The surface this nanobody covered in the models was a short stretch of helices and connecting loops on a globin from Micromonospora, a mix of hydrophobic side chains, a few charges and exposed backbone.

The globin: MSVQEVVGQWLRLVVADAELSPYLIGVDLERLGAHLAAGLAAAVDGQPATDPWRGFGLSEEQHRRVVDYLAGVLWALDEPDDRIARARRAFAGEVGA

The starting nanobody: QVQLQESGGGLVQPGGSLRLSCAASGFTIRYVNMYWVRQAPEKGLEWVSTIRGRSGKKYYKDSVKGRFTVSRDNAKNTLYLQMNSLKPEDAAQYYCAAIIVTPNGIRNYRGQGTQVTVSS

Co-folded model of the target and the binder:
């Protein structure tokens, strides 16, 4: 499954989440999807990645749940644990990024 | 082509009531999560309320709970927001919005808005 297809599934889960989906109102979702795909591709290649979710004003718990959705998509695709861990770190929302 | 048209805004005194409407075309609101958001001058969009497509379950920002009621008439393809006990901080441009999932992607739609003004 392509990185673009993974991000598509990721965003579908976020849209279905009643607490998270309001953050997507007024957002250029095609542009967000492209930025997420670029970040994911960079992360799995071991490159520095930018986390597009940082500017959304999510709480720590909400941000963690967004990342959990990504991990769930990758897990369902039988991706290796170390690849899933790299993806999680890329989107962790850490201070000083 | 998806269109959303809000109406029902106006000038009201504190404690007053307004009912906003959002006429939708180009999709069936029954199967789509619908949202009310608002924007005050020089502020970002603020979420107000959600009604989920299939279930019809309703969600509200804490500051409007008990004062605002979201509803819909699926036969008229129209979303509503009943606003009671209005406060000055509720003054804003109000928009209805939809996020529509298609096989080709996820699309964000919002109307032109309707102005709610609360004055002493």
């Amino acid at each position: 499954m392509s990185v673009q297809e993974v991000v598509g599934q990721w965003l579908r889960l976020v849209v279905a989440d009643a607490e998270l989906s309001p953050y997507l109102i007024g957002v250029d979702l095609e542009r967000l999807g492209a930025h997420l795909a670029a970040g994911l591709a960079a992360a799995v290649d071991g490159q520095p990645a930018t986390d597009p979710w940082r500017g959304f004003g999510l709480s720590e718990e909400q941000h963690r749940r967004v990342v959990d959705y990504l991990a769930g998509v990758l897990w369902a695709l039988d991706e290796p644990d170390d690849r899933i861990a790299r993806a999680r770190r890329a989107f962790a929302g850490e201070v000083g990024a | 082509q998806v269109q959303l048209q809000e109406s029902g805004g106006g000038l009201v005194q504190p404690g007053g009531s307004l009912r906003l409407s959002c006429a939708a075309s180009g999709f069936t609101i029954r199967y789509v999560n619908m949202y009310w958001v608002r924007q005050a001058p020089e502020k970002g969009l603020e979420w107000v309320s959600t009604i989920r497509g299939r279930s019809g379950k309703k969600y509200y920002k804490d500051s409007v709970k008990g004062r605002f009621t979201v509803s819909r008439d699926n036969a008229k393809n129209t979303l509503y927001l009943q606003m009671n006990s209005l406060k000055p901080e509720d003054a804003a441009q109000y928009y209805c919005a939809a996020i529509i999932v298609t096989p080709n992607g996820i699309r964000n739609y919002r109307g032109q808005g309707t102005q709610v003004t609360v004055s002493s």

All structures and binding effects here were computed, not measured. Numbering runs sequentially along each chain, without an antibody scheme.

At the start, the nanobody's CDR3 loop lay across target residues from Leu11 to Leu29. CDR1 and the framework met the target's Ser21, Pro22 and Ile25, while CDR2 reached its Ala16 and Ala18. Each candidate was built from and compared with the template, the best design so far.

The first candidate was Tyr59Phe+Ala97Arg+Ile106Leu. Tyr59 in CDR2 had rested on the target's Ala18. In CDR3, Ala97 had grazed target Ile25, and Ile106 had nestled among target Leu11, Arg12, Val15 and Leu29. Due to these changes, the predicted interaction was badly undermined. No reliable pose emerged, and the blame could not be assigned to any one change.

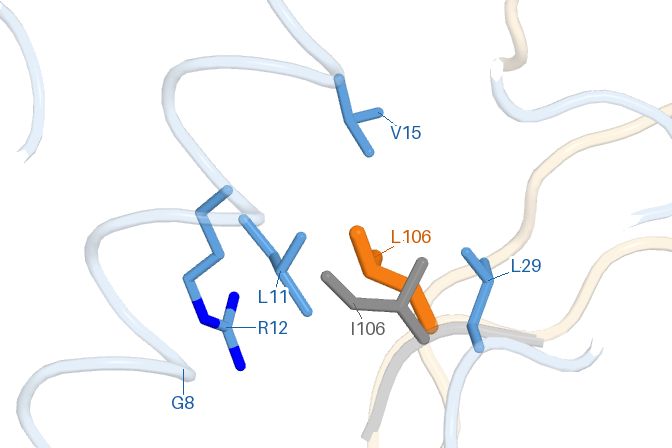
Ile106Leu overlaid on the template's pose, with the old side chain gray, the new one orange, and target residues including Leu11, Arg12, Val15 and Leu29 blue. In every panel, a dashed line is a polar contact in that particular model; the text follows the consensus of the predictions, so the two can differ.

Tyr35Arg replaced a CDR1 residue that hydrogen-bonded to the target's Ser21 and lay against its Ser21, Pro22 and Ile25. The consequence was greatly weakened predicted binding, with no dependable pose. A flexible, charged side chain was probably a poor substitute for a ring on this largely nonpolar patch.

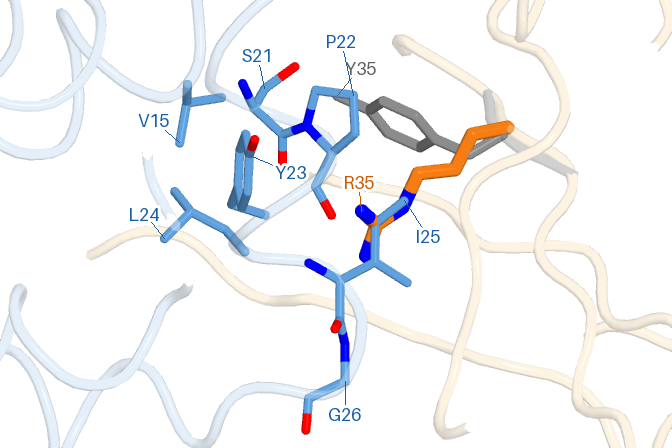
Tyr35Arg overlaid on the template's pose, near target Ser21, Pro22 and Ile25.

In Asn33Leu+Ala97Val+Arg107Ser, the old residues were peripheral: Asn33 in CDR1 brushed target Val15, Ala97 brushed target Ile25, and Arg107 in CDR3 had no lasting contact. Taken as a set, the changes appeared to strongly disfavor modelled binding. The nanobody could not be placed with confidence, a loss those light contacts did not explain.

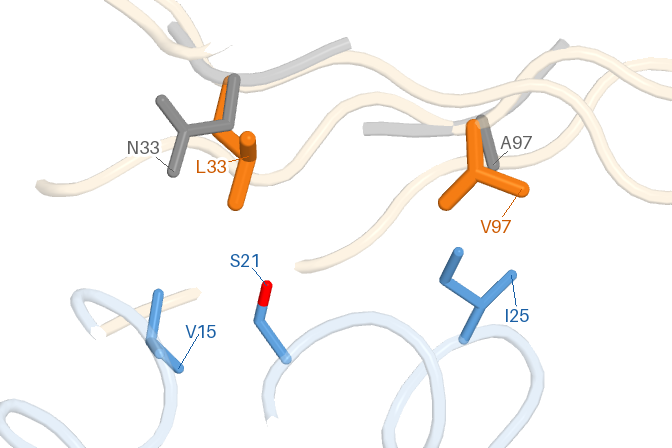
Asn33Leu and Ala97Val overlaid on the template's pose, near target Val15, Ser21 and Ile25.

Asn108Gly changed a CDR3 residue that hydrogen-bonded to the backbone of the target's Leu24, Gly26 and Val27. Predicted binding afterward was worse than the template's, and the pose was uncertain. Glycine has no side chain to offer that backbone, and it may also have loosened CDR3.

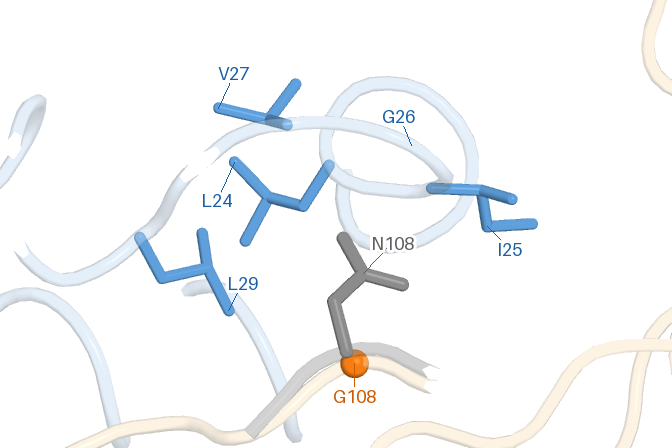
Asn108Gly overlaid on the template's pose, near target Leu24, Gly26 and Val27.

Val101Lys+Asn108Tyr altered the same asparagine along with CDR3's Val101, which leaned on target Arg12. What the pair produced was far weaker computed binding, without a trustworthy pose. Lysine may have been repelled by the arginine, or tyrosine may have crowded the target's loop.

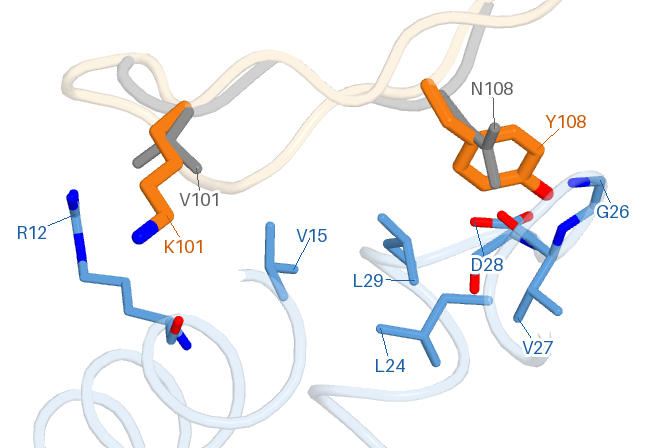
Val101Lys+Asn108Tyr overlaid on the template's pose, near target Arg12, Gly26 and Val27.

Arg52Tyr swapped a CDR2 residue that hydrogen-bonded to the backbone of target Ala16 and touched target Ala18. This variant was about level with the template in predicted binding and was not kept. The tyrosine lay on both alanines and hydrogen-bonded to the target backbone from Ala16 through Ala18, apparently an even trade for what arginine had supplied.

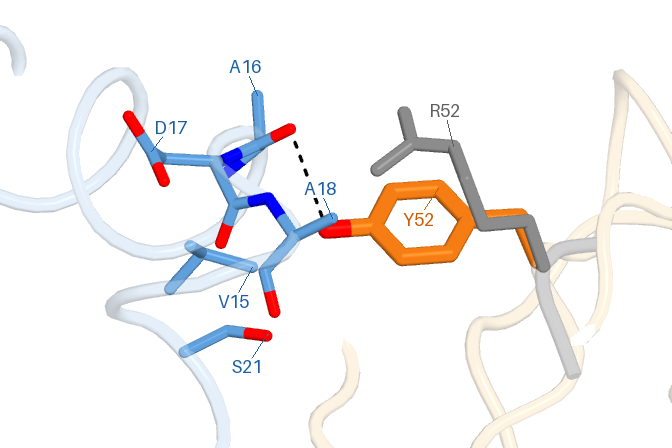
Arg52Tyr beside target Ala16, Asp17 and Ala18.

Ile99Leu reshaped a CDR3 side chain seated against the target's Val15, Leu24 and Ile25. The change left the modelled interaction essentially undisturbed, and the template stayed. Leucine retained those partners and added target Ser21, while the nanobody's Ala97 settled against Ile25. This hydrophobic patch seemed to accept either isomer.

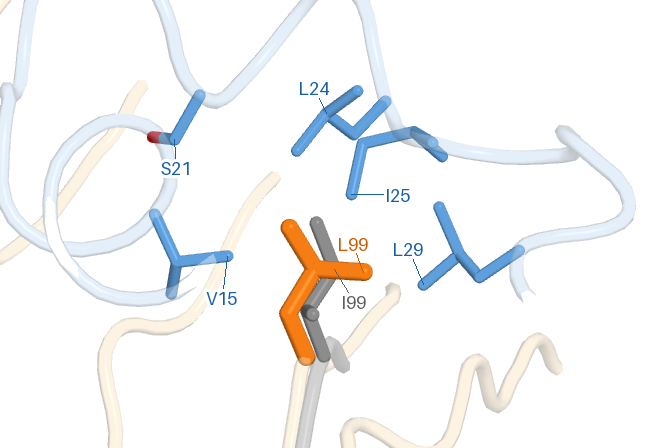
Ile99Leu among target Val15, Ser21, Leu24 and Ile25.

Tyr35Asp+Arg52His+Ala97Pro changed the ring over target Ser21, Pro22 and Ile25, the arginine by target Ala16 and Ala18, and the alanine near Ile25. The predicted consequence was much weaker binding, and no convincing pose was found. Losing the ring was a plausible cause, though proline could also have distorted the base of CDR3.

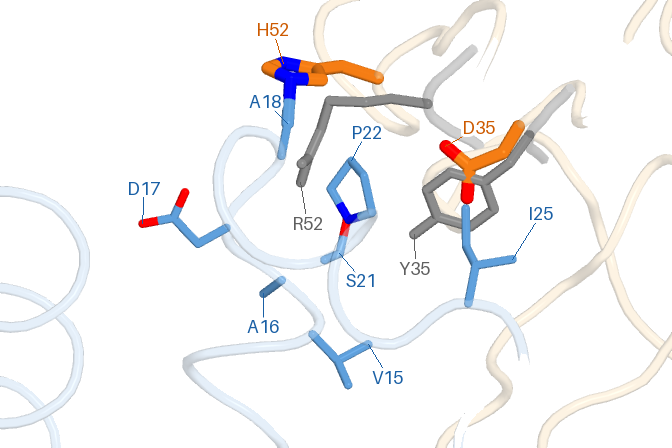
Tyr35Asp and Arg52His near target Ala16, Ala18, Ser21 and Pro22.

Tyr35Ala+Ile106Val+Arg107Asn involved that ring again, the isoleucine against target Leu11, Arg12, Val15 and Leu29, and its unengaged neighbor. Taken together, these changes appeared to heavily disfavor binding in the model. The pose was unresolved, but shortening side chains at 35 and 106 may have left hydrophobic target surface uncovered.

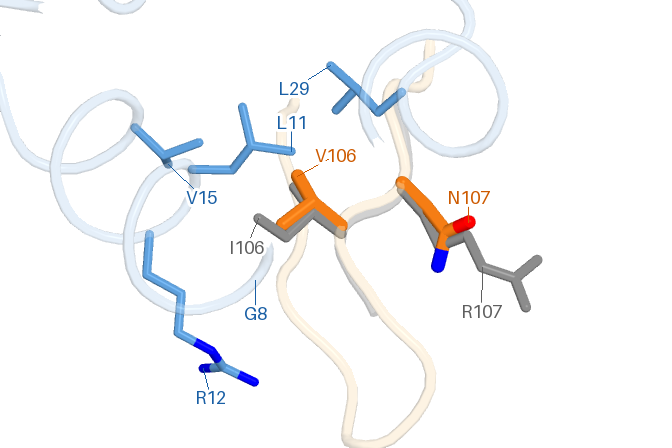
Ile106Val and Arg107Asn overlaid on the template's pose, with target Leu11, Arg12, Val15 and Leu29.

Tyr35Glu+Arg52Val+Ile106Val spanned all three CDRs, at residues facing target Ser21, Ala16 and Val15, respectively. Computed binding after these changes was far worse than the template's, with no clear placement. Like the earlier candidates lacking Tyr35, it hinted that the ring mattered, though the other changes could have contributed.

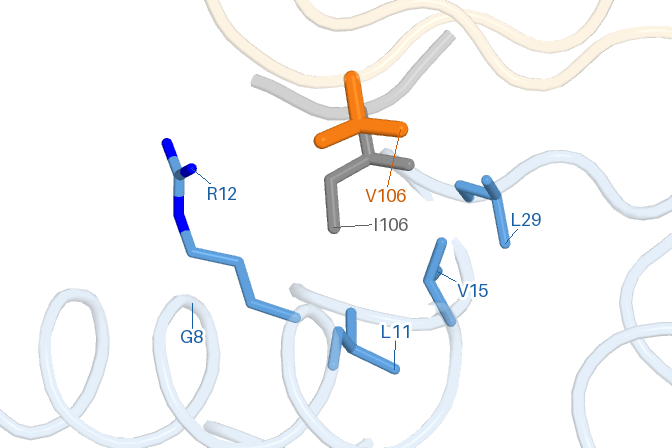
Ile106Val overlaid on the template's pose, near target Leu11, Arg12, Val15 and Leu29.

Ile99Tyr returned to the isoleucine against target Val15, Leu24 and Ile25. What it produced was far weaker predicted binding and no credible pose. Since leucine had been tolerated, the likely problem was tyrosine's bulk or its hydroxyl in a snug, oily site.

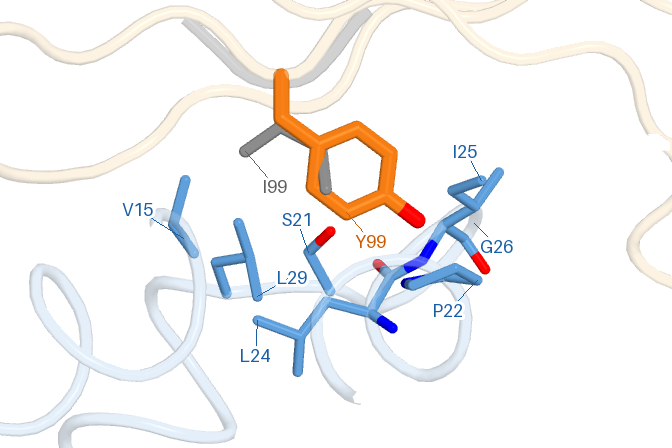
Ile99Tyr overlaid on the template's pose, near target Val15, Leu24 and Ile25.

Arg52Phe+Lys57Asn lay within CDR2, where Arg52 met target Ala16 and Ala18 and Lys57 had no regular partner. This variant was a stronger predicted binder than the template and replaced it. Phenylalanine gave up the hydrogen bond but covered both alanines, and the nanobody's Asn33 gained a hydrogen bond to the backbone of target Val15. A nonpolar ring may suit those small side chains, but tyrosine had brought no gain, so Lys57Asn could also have mattered.

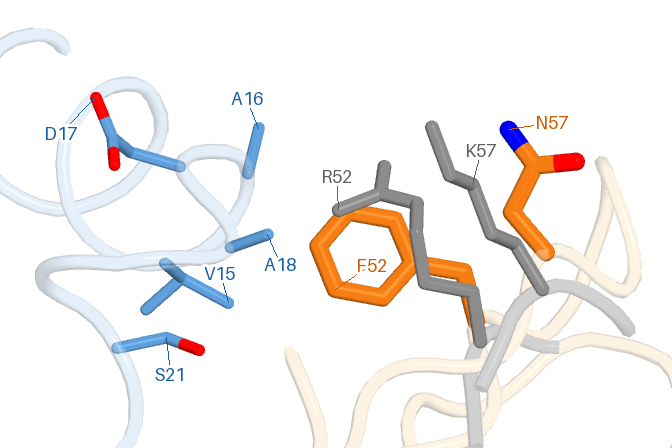
Arg52Phe+Lys57Asn with target Val15, Ala16 and Ala18.

Ile106Trp replaced the CDR3 residue lodged among target Leu11, Arg12, Val15 and Leu29. Due to this change, the computed interaction was severely undermined. No reliable pose remained, suggesting that tryptophan was too large for the space.

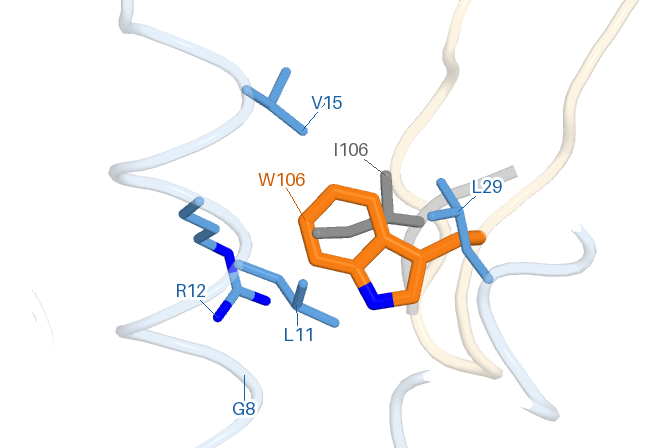
Ile106Trp beside target Leu11, Arg12, Val15 and Leu29.

Asn108Ser changed the residue hydrogen-bonded to the backbone of target Leu24, Gly26 and Val27, which in this template also touched target Ile25. The consequence was strengthened predicted binding, and serine was carried forward. It kept only the bond to Gly26, so the contacts alone did not explain the gain. Given glycine's result, a compact polar side chain may have fitted more easily while still holding the loop.

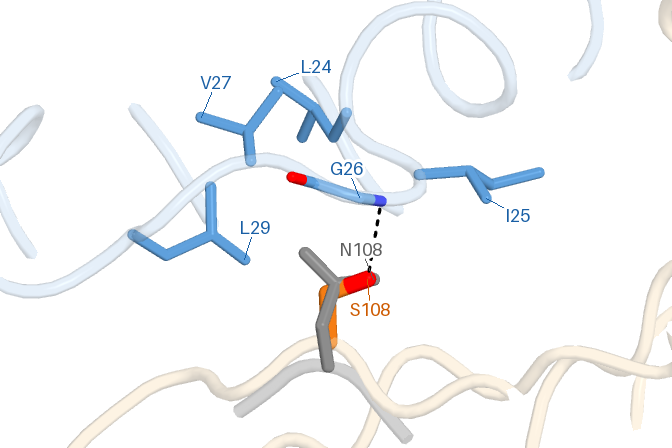
Asn108Ser beside target Leu24, Ile25, Gly26 and Val27.

Lys58Thr altered a CDR2 residue with no persistent target contact. Taken on its own, it appeared neutral for modelled binding and was not adopted. Threonine did not engage the globin either, which probably explained the indifference.

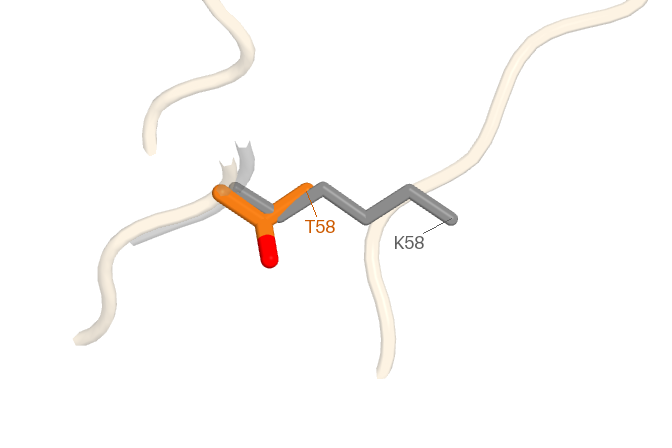
Lys58Thr, with no target residue close enough to be drawn.

Tyr59Val exchanged the CDR2 ring resting on target Ala18. Predicted binding afterward was far worse than the template's. Valine still touched Ala18, so no lost partner explained the drop. The broad ring may have covered the site better or supported neighboring nanobody residues.

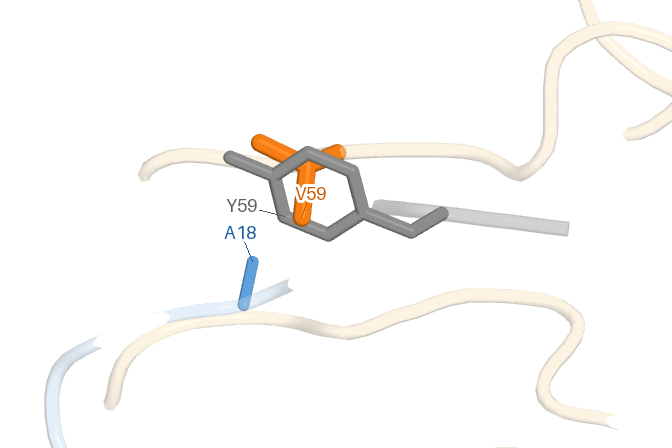
Tyr59Val beside target Ala18.

Phe52Tyr+Tyr59Gly+Ile106Val changed the ring on target Ala16 and Ala18, the other ring on Ala18, and the isoleucine by target Leu11, Arg12, Val15 and Leu29. What this produced was much weaker computed binding, with no settled pose. Removing Tyr59 was a reasonable suspect after the valine result, but it was not isolated here.

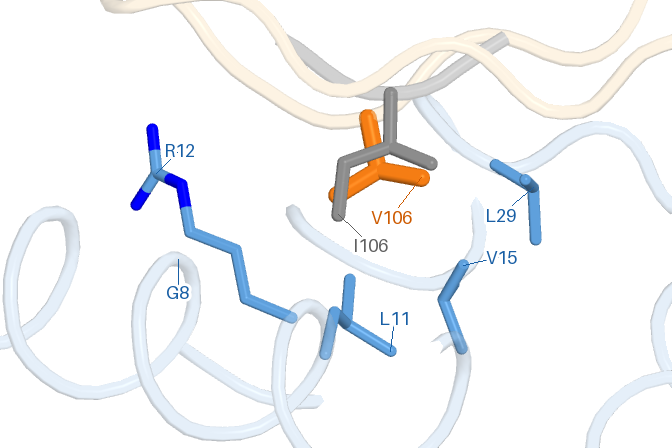
Ile106Val beside target Leu11, Arg12, Val15 and Leu29.

Ile29Val+Val32Ala+Gly53Ala changed two CDR1 residues and one in CDR2, none in steady contact with the globin. This variant was a stronger predicted binder and became the template. The new residues made no lasting contacts either, and the nanobody's framework Val37 lost its contact with target Ile25. The contacts did not explain the gain, which may have come from subtly reshaped loops.

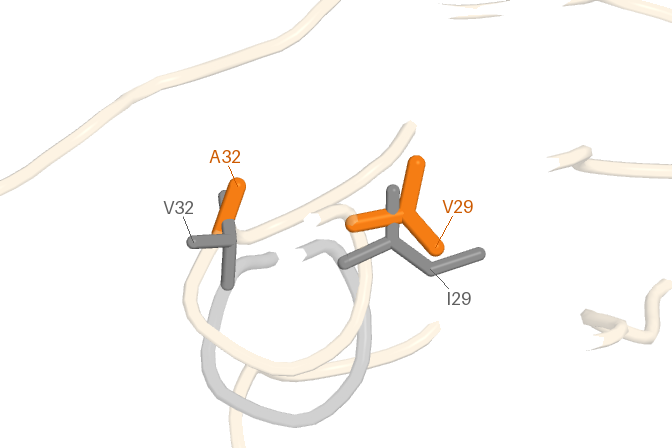
Ile29Val and Val32Ala, with no target residue close enough to be drawn.

Tyr35Trp+Tyr59Gly replaced the tyrosine over target Ser21, Pro22 and Ile25 and the one on target Ala18. Due to this pair, the predicted interaction was deeply undermined, and the nanobody's placement became uncertain. Crowding at 35, lost coverage at 59, or both could have been responsible.

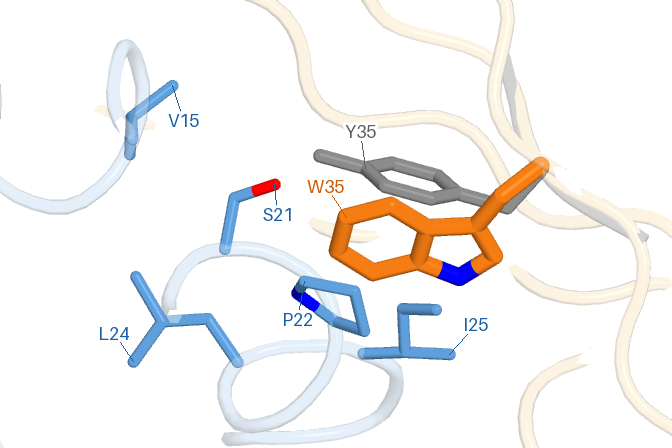
Tyr35Trp overlaid on the template's pose, near target Ser21, Pro22 and Ile25.

The best design overall carried Ile29Val+Val32Ala+Arg52Phe+Gly53Ala+Lys57Asn+Asn108Ser. It was predicted to bind far better than the starting nanobody, with a confidently modelled interface.

Its sequence: QVQLQESGGGLVQPGGSLRLSCAASGFTVRYANMYWVRQAPEKGLEWVSTIFARSGNKYYKDSVKGRFTVSRDNAKNTLYLQMNSLKPEDAAQYYCAAIIVTPNGIRSYRGQGTQVTVSS

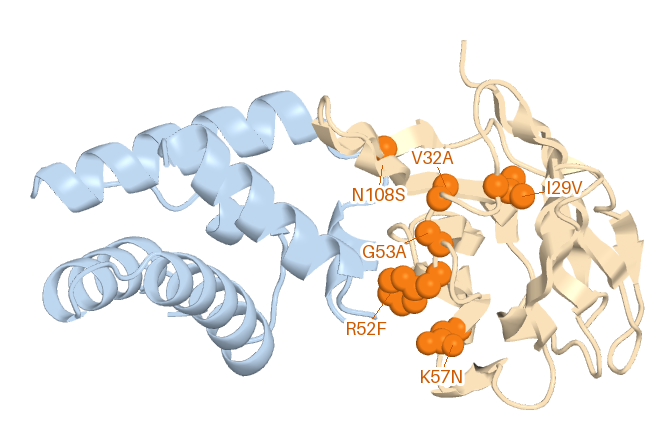
The final complex, with the target pale blue, the nanobody pale orange and the side chains that differ from the start as orange spheres.

For this globin, the predictions favored medium-sized aliphatic side chains in the binder's CDR3: isoleucine or leucine at 99 against target Val15 and Leu24, and isoleucine at 106 among target Leu11, Arg12, Val15 and Leu29. Beside them they favored rings, with Tyr35 over target Ser21, Pro22 and Ile25, and Tyr59 on target Ala18. Position 52 was more permissive, accepting arginine, tyrosine or phenylalanine. At 108, a small polar serine did best, ending up hydrogen-bonded to the backbone of target Leu24 and Gly26. Completing the final interface, Asn33 bonded to the backbone of target Val15, Trp47 lay on target Pro22, Ala97 on target Ile25 and Val101 on target Arg12, and Arg107 formed a salt bridge with target Glu30.

The predictions argued against large aromatics at 99 or 106, arginine at 35, valine at 59 and glycine at 108. More broadly, every candidate that replaced Tyr35, Tyr59 or Ile106 was predicted to bind far worse, though often with other changes alongside, so the results favored keeping those residues and refining the positions around them.